Researcher: The target is a nuclear transport factor 2 family protein from Cohaesibacter.

Target sequence: MTNTVPIAVLRYFAARSPQAVVNCFSDDGTAMDEGNMYHGKAEILQWREAASKIQFEEEILSSRQDGSQTIVSCRLTGDFKGSPVNLDFCFELDGDQVSRLEIA

Starting nanobody: QVQLVETGGGLVQAGGSLRLSCAASGNINNINIMGWFRQAPGKQRELVAAILYYGIFIYADSVKGRFTISRDNTKGSVYLQMNSLKPEDTAVYYCAAELEESDDGYYTYWGRGTQVTVSS

This is the structural model for those sequences.
């Protein structure tokens, strides 16, 4: 199994602002974080603006393909309940854009 | 506009080493991603290693422990040290850079590639 990480996934992790994160998603894209679902760019922006108030660092541990999903395992350390934590970022793509992201 | 030029490819025996270099020129101020991809005949282009904004590194699992990516910020250059090379590493290696341009999108620039051939 070839471990291919599309540049769209790298773009998500390289994004410097809440709006840059939103620009990674398709118009109908969804994100799920902490059991909450965010539909479309407006809700995803709200999610990322709230997240930006918390200081944290990300360390990419590994990546893999699982069917149509790209899964990136990360360690997050910061000022939040449960830190440090290892989370999987599970991406589904529509062309060069993220159509679905689940963080668990 | 960014131009990327790869050097350092060549023929090497299995177990050997090569160091690839990528020189970036042009308007390089806001590079968010810089790294190496490779494509073997009949296969899709795949990530080898990248340096993301804030110094986040990512490596393909197949090269971890053998390849090291590094960057010279003063020269706008990125390097790939490839050790313990295997015939499976044979591919054209492409340097890539992606810049975040305003709210309108991203521009990804690719070099023309350098051939790496690992003989058994």
């Amino acid at each position: 199994m070839t471990n291919t990480v599309p540049i769209a996934v790298l773009r998500y992790f390289a994004a410097r602002s809440p709006q840059a994160v939103v620009n990674c998603f398709s118009d109908d894209g969804t994100a799920m974080d902490e059991g909450n679902m965010y539909h479309g760019k407006a809700e995803i922006l709200q999610w990322r603006e709230a997240a930006s108030k918390i200081q944290f660092e990300e360390e990419i541990l590994s990546s893999r393909q699982d069917g149509s999903q790209t899964i990136v395992s990360c360690r997050l350390t910061g000022d939040f309940k449960g830190s440090p934590v290892n989370l999987d970022f599970c991406f589904e793509l529509d062309g060069d854009q993220v159509s679905r992201l689940e963080i668990a | 506009q960014v131009q990327l030029v790869e050097t350092g490819g060549g023929l090497v025996q299995a177990g050997g080493s090569l160091r690839l270099s990528c020189a970036a020129s042009g308007n390089i101020n806001n590079i968010n991603i810089m790294g190496w991809f490779r494509q073997a005949p009949g296969k899709q282009r795949e990530l080898v290693a990248a340096i993301l904004y804030y110094g986040i590194f990512i490596y393909a699992d197949s090269v971890k422990g053998r390849f090291t990516i590094s960057r010279d910020n003063t020269k706008g250059s990125v390097y790939l040290q490839m050790n313990s090379l295997k015939p499976e590493d044979t591919a054209v290696y492409y340097c890539a850079a992606e810049l975040e341009e305003s709210d309108d999108g991203y521009y990804t620039y690719w070099g023309r590639g350098t051939q790496v051939t690992v003989s058994s």

Modeller: Every structure and binding outcome here comes from computation rather than experiment.

Researcher: The first trial changes binder tyrosine 53 to serine and phenylalanine 57 to glycine, in CDR2. Tyr53 rests against target Arg16, and Phe57 grazes target Ile60. What happens?

Modeller: Predicted affinity is lower, with no reliable pose, so the starting design remains the template. Lost packing or a looser loop could be responsible.

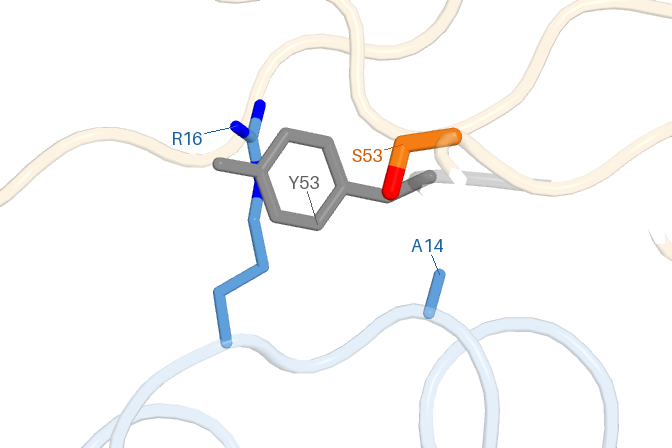
Tyrosine 53 to serine near target Ala14 and Arg16, with the old side chain gray, the new orange and target residues blue. Throughout, dashed lines are the polar contacts of just the one model drawn; the description keeps to bonds found in a majority of the models.

Researcher: What about isoleucine 58 to valine? This CDR2 residue meets target Val5, Leu10 and Ile60.

Modeller: It is inferior by the score, and its placement is uncertain. Valine may be too short for that hydrophobic patch.

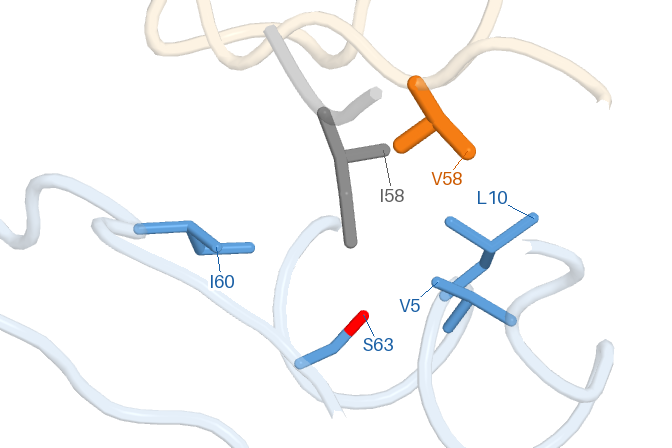
Isoleucine 58 to valine near target Val5, Leu10 and Ile60.

Researcher: And tyrosine 53 to aspartate, replacing the ring against target Arg16?

Modeller: A predicted loss, without a dependable pose. An opposite charge apparently cannot replace a longer side chain lying along the arginine.

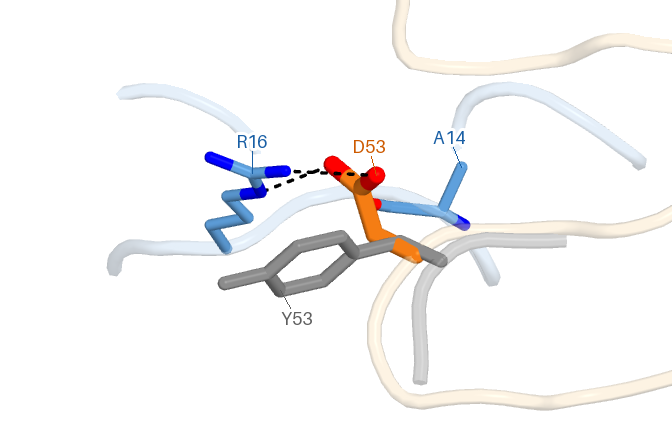
Tyrosine 53 to aspartate near target Ala14 and Arg16.

Researcher: In CDR3, Asp104 has no steady target contact. How does aspartate 104 to glycine fare?

Modeller: It is expected to enhance affinity and joins the template. The Gly104 backbone hydrogen-bonds to target Asn23. Binder Asn32 and Tyr54 gain bonds to the backbones of target Ala14 and Phe13, respectively, and binder Glu98 settles against target Arg11. Added flexibility or removal of the charge may let the loop approach.

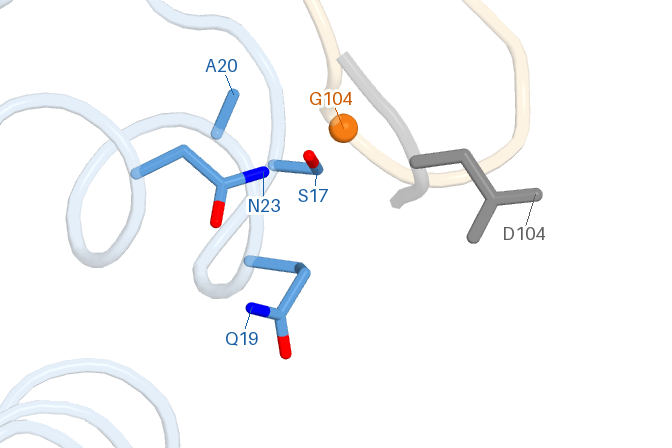
Aspartate 104 to glycine near target Ala20 and Asn23, with the old binder overlaid on the new pose.

Researcher: Framework Ala50 just brushes target Leu10. What does alanine 50 to phenylalanine do?

Modeller: Predicted affinity is far lower, and no convincing pose emerges. There is probably no room for a ring.

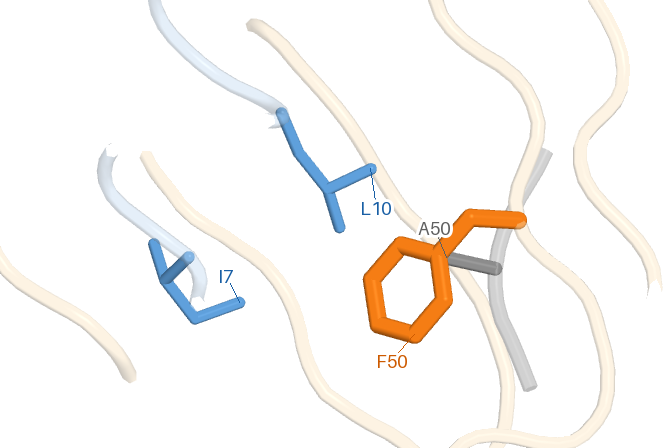
Alanine 50 to phenylalanine near target Ile7 and Leu10.

Researcher: Next come glutamate 98 to aspartate and tyrosine 106 to phenylalanine, in CDR3. Glu98 forms a salt bridge with target Arg11. Tyr106 contacts target Arg11, Ala20, Asn23 and Cys24, and hydrogen-bonds to the Ala20 backbone.

Modeller: The pair is superior by the score and is carried forward. Asp98 keeps the bridge and adds target Ile7, while Phe106 gives up only Ala20. Binder Glu100 bonds to target Asn23, binder Tyr54 moves its bond from target Phe13 to Arg16, and binder Asn32 loses some contacts. The smaller side chains may fit more snugly, though neither can be credited alone.

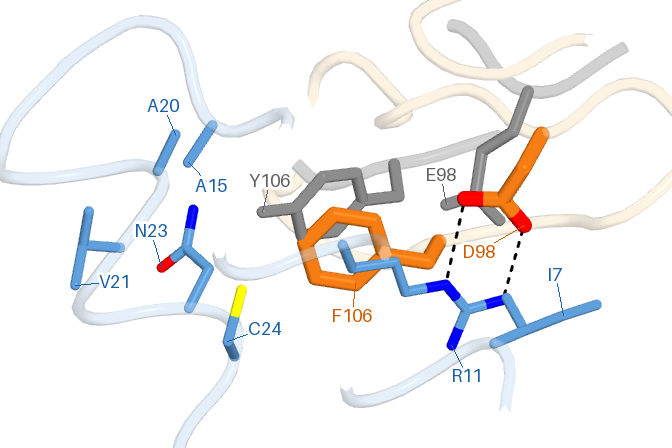
Glutamate 98 to aspartate and tyrosine 106 to phenylalanine near target Ile7, Arg11, Asn23 and Cys24.

Researcher: What of asparagine 32 to leucine, in CDR1? Asn32 hydrogen-bonds to target Arg16.

Modeller: A large predicted loss. Leu32 only skims target Ala14, and binder Tyr54 also loses hold of Arg16. This spot seems to need a polar group.

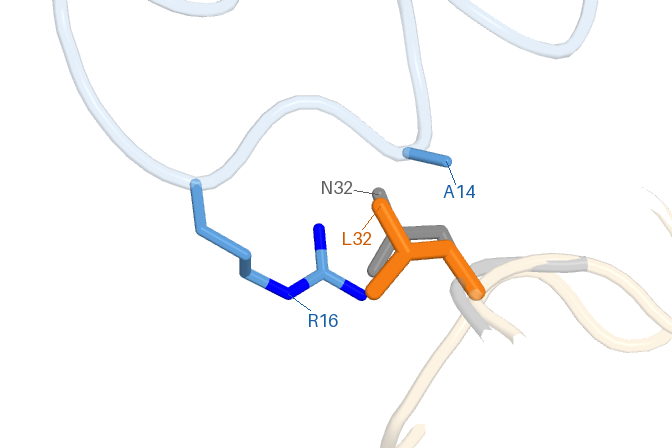
Asparagine 32 to leucine near target Ala14 and Arg16.

Researcher: And tyrosine 107 to tryptophan, where CDR3 lightly touches target Arg11?

Modeller: It is predicted to be very harmful, leaving no trustworthy pose. Bulk may matter, but that slight contact doesn't explain the result.

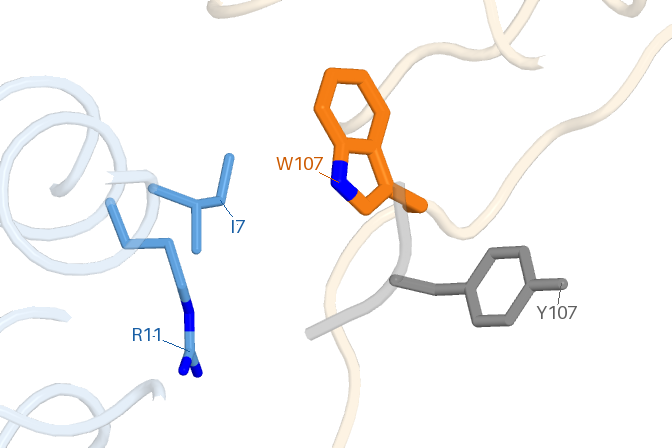
Tyrosine 107 to tryptophan near target Ile7 and Arg11.

Researcher: Consider isoleucine 58 to leucine with threonine 108 to isoleucine. Ile58 covers target Val5, Leu10 and Ile60, while CDR3's Thr108 touches target Ile7 and hydrogen-bonds to Arg11.

Modeller: Predicted affinity is about level, so the template stays. Leu58 keeps only Leu10, and Ile108 hardly reaches either partner. Binder Tyr54 and Lys64 lose hydrogen bonds, but new contacts from binder Asn32, Asp61 and Glu100 may compensate.

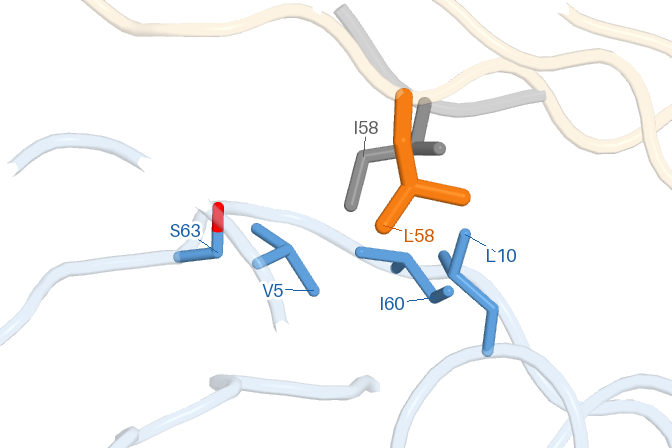
Isoleucine 58 to leucine near target Val5, Leu10 and Ile60.

Researcher: How about tyrosine 107 to phenylalanine, at that glancing contact with target Arg11?

Modeller: It is far inferior by the score, with no settled pose. Both replacements lack tyrosine's hydroxyl, which might support the loop's shape, though the target contacts don't show this.

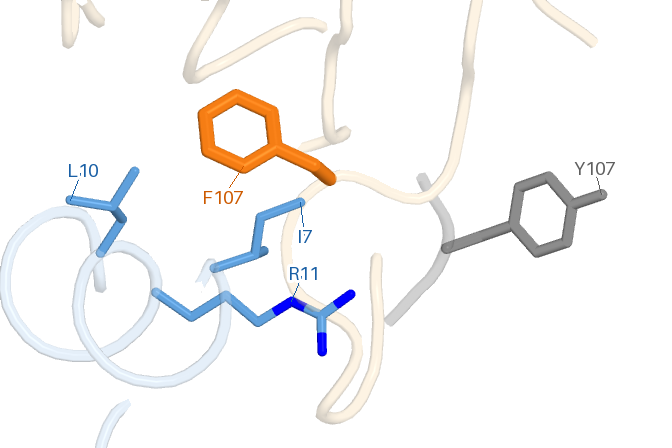
Tyrosine 107 to phenylalanine, overlaid on the earlier pose, near target Ile7, Leu10 and Arg11.

Researcher: In CDR2, Ile56 leans on target Ile60. What follows from isoleucine 56 to lysine?

Modeller: It is predicted to be harmless, but isn't kept. Lys56 forms a salt bridge with target Glu58 and bonds to the target's Phe13 backbone, perhaps offsetting the lost hydrophobic contact.

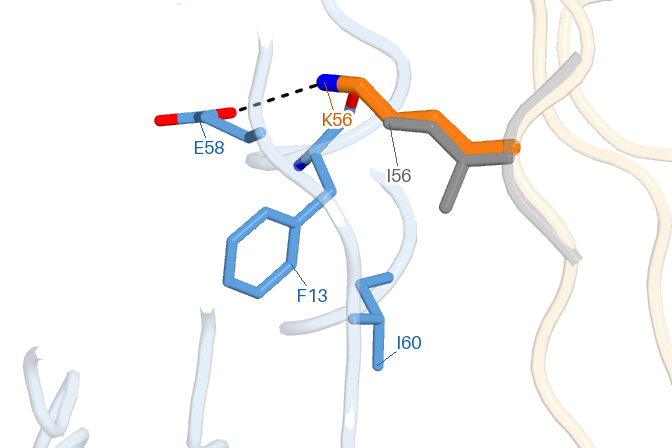
Isoleucine 56 to lysine near target Phe13, Glu58 and Ile60.

Researcher: And phenylalanine 106 to aspartate? The ring lies against target Arg11, Asn23 and Cys24.

Modeller: That is expected to reduce affinity. Asp106 retains only Arg11, and binder Glu100 loses target Ala20 and Asn23. A small carboxylate probably cannot cover the ring's surface.

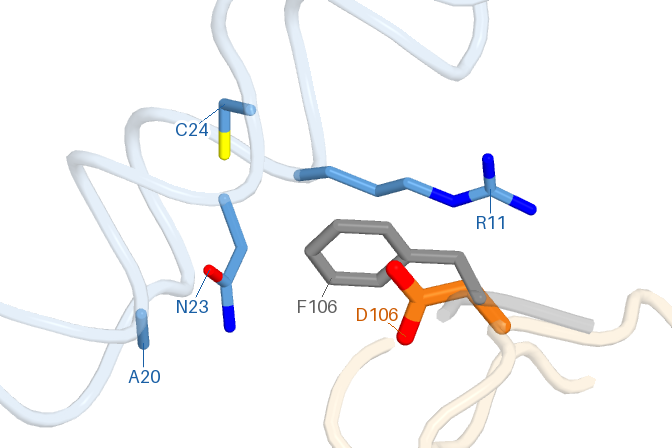
Phenylalanine 106 to aspartate near target Arg11, Ala20, Asn23 and Cys24.

Researcher: Binder Gly104 now only grazes target Asn23. What about glycine 104 to glutamate?

Modeller: Predicted affinity is lower. Like the original aspartate, Glu104 finds no lasting contact, suggesting that an acidic side chain suits this spot less than glycine does.

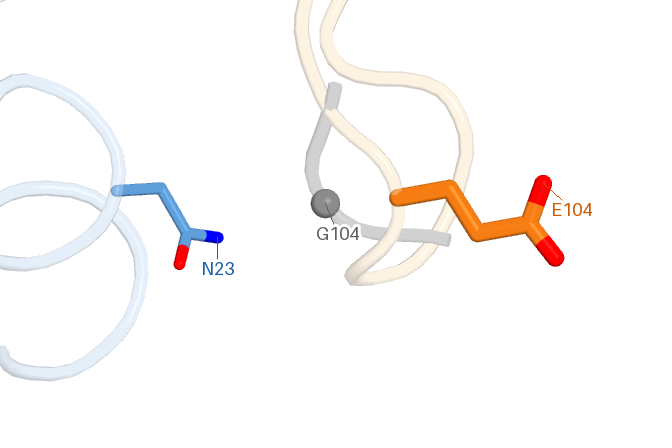
Glycine 104 to glutamate near target Asn23.

Researcher: Next is isoleucine 31 to leucine, in CDR1. The Ile31 backbone hydrogen-bonds to target Arg16.

Modeller: It is predicted to be harmful. Leu31 has no stable contact, and binder Tyr54 loses its bond to Arg16 too. Isoleucine's branching near the backbone may help position the loop.

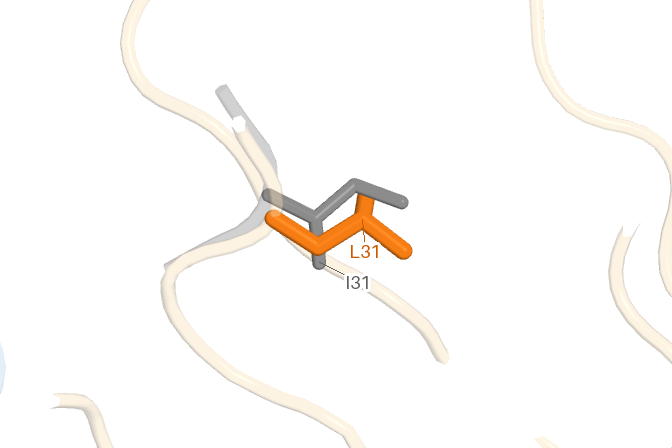
Isoleucine 31 to leucine, with no target residue close enough to draw.

Researcher: What about isoleucine 33 to arginine with threonine 108 to aspartate? CDR1's Ile33 sits against target Leu10, Arg11 and Ala14, and Thr108 engages target Ile7 and Arg11.

Modeller: Together they bring a large predicted loss and no credible pose. Burying arginine against that helix could be costly, but the two effects cannot be separated.

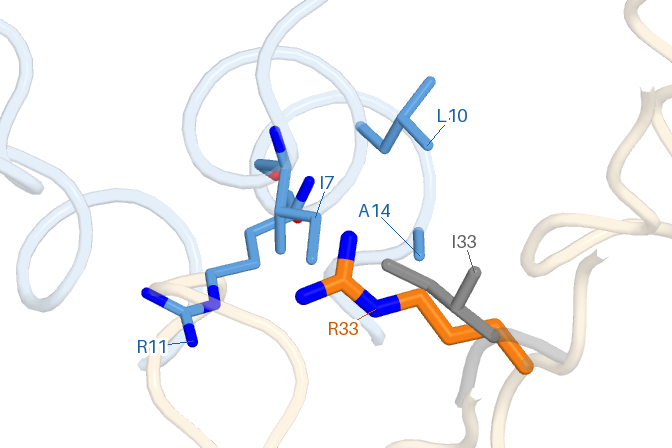
Isoleucine 33 to arginine, overlaid on the earlier pose, near target Leu10, Arg11 and Ala14.

Researcher: And leucine 52 to tyrosine, where CDR2 meets target Phe13 and Ala14?

Modeller: The variant is inferior by the score. Tyr52 adds target Ile60 and Leu10, bonding to the latter's backbone, and binder Asn32 gains contacts. However, binder Ile33 loses target Arg11 and binder Tyr54 loses target Arg16, so the ring may displace its neighbours.

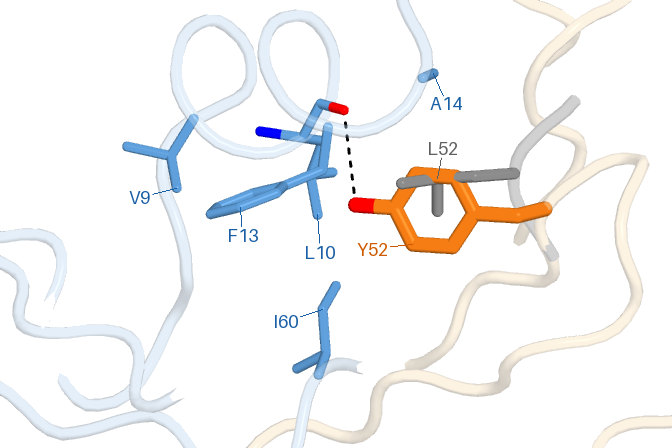
Leucine 52 to tyrosine near target Leu10, Phe13, Ala14 and Ile60.

Researcher: How does tyrosine 53 to glutamine do, at the contact with target Arg16?

Modeller: Predicted affinity is essentially unchanged, and the template stands. Gln53 still lies along Arg16, although binder Asn32 loses its bond there. Glutamine may supply the reach that serine and aspartate lack.

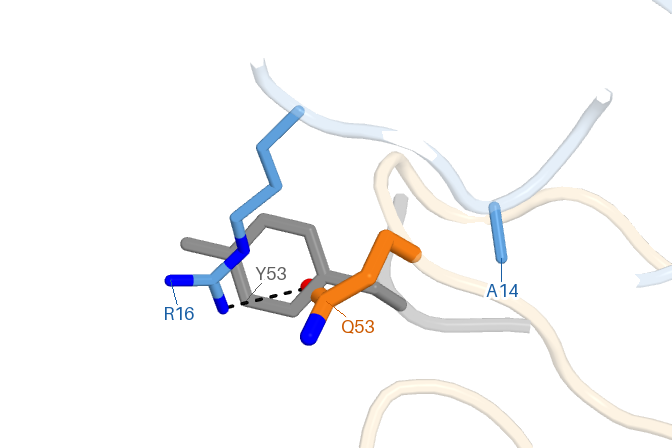
Tyrosine 53 to glutamine near target Ala14 and Arg16.

Researcher: What about tyrosine 54 to asparagine, in CDR2? Tyr54 rests on target Arg16 and bonds to its backbone.

Modeller: It is predicted to be helpful and enters the template. Asn54 bonds to the backbone of target Phe13, while binder Tyr53 gains target Ala14 and binder Ile56 gains target Glu58. The compact amide may let CDR2 sit closer.

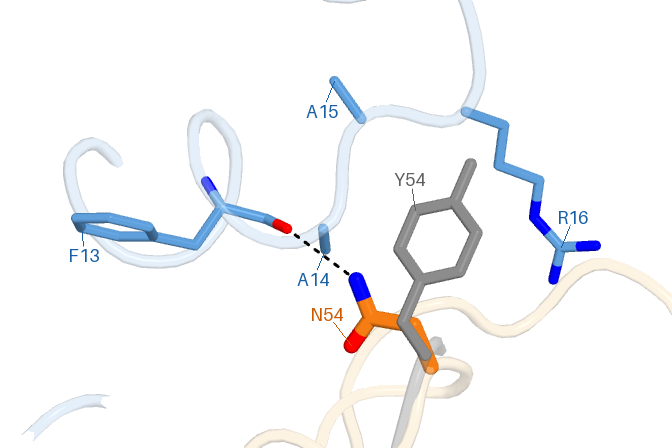
Tyrosine 54 to asparagine near target Phe13, Ala14 and Arg16.

Researcher: Which design is best overall?

Modeller: The one combining tyrosine 54 to asparagine, glutamate 98 to aspartate, aspartate 104 to glycine and tyrosine 106 to phenylalanine. It is far superior to the start by the score, with a confidently modelled interface.

Final nanobody: QVQLVETGGGLVQAGGSLRLSCAASGNINNINIMGWFRQAPGKQRELVAAILYNGIFIYADSVKGRFTISRDNTKGSVYLQMNSLKPEDTAVYYCAADLEESDGGFYTYWGRGTQVTVSS

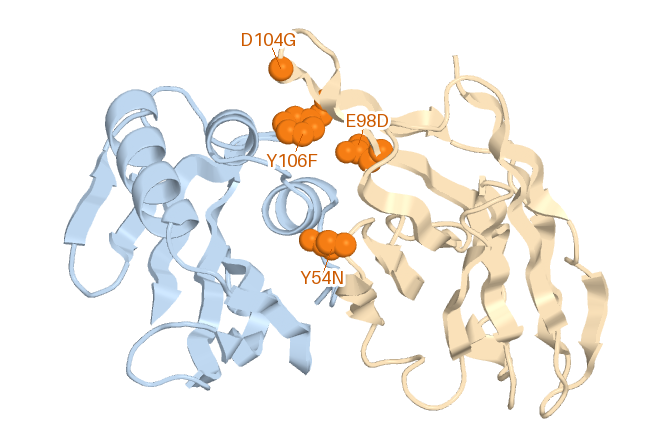
The final complex, with the target pale blue, the binder pale orange and the changed side chains as orange spheres.

Researcher: What does this target want from a binder?

Modeller: The predictions favor aliphatic side chains at binder positions 33, 52 and 58, covering target Val5, Leu10, Phe13, Ala14 and Ile60, with a small residue at binder position 50. Around target Arg11, they favor the binder's acidic Asp98 together with aromatic Phe106, and glycine at 104 in the same loop. Near target Phe13 and Arg16, they prefer binder Ile31, hydrogen-bonding asparagines at 32 and 54, and a side chain with reach at 53. Binder position 56 accepts isoleucine or lysine.

They disfavor rings at binder positions 50 and 52, acids at 53, 104 and 106, leucine at 31 or 32, and valine at 58. They also favor keeping binder Tyr107, where even similar rings bring large predicted losses despite its slight contact with the target.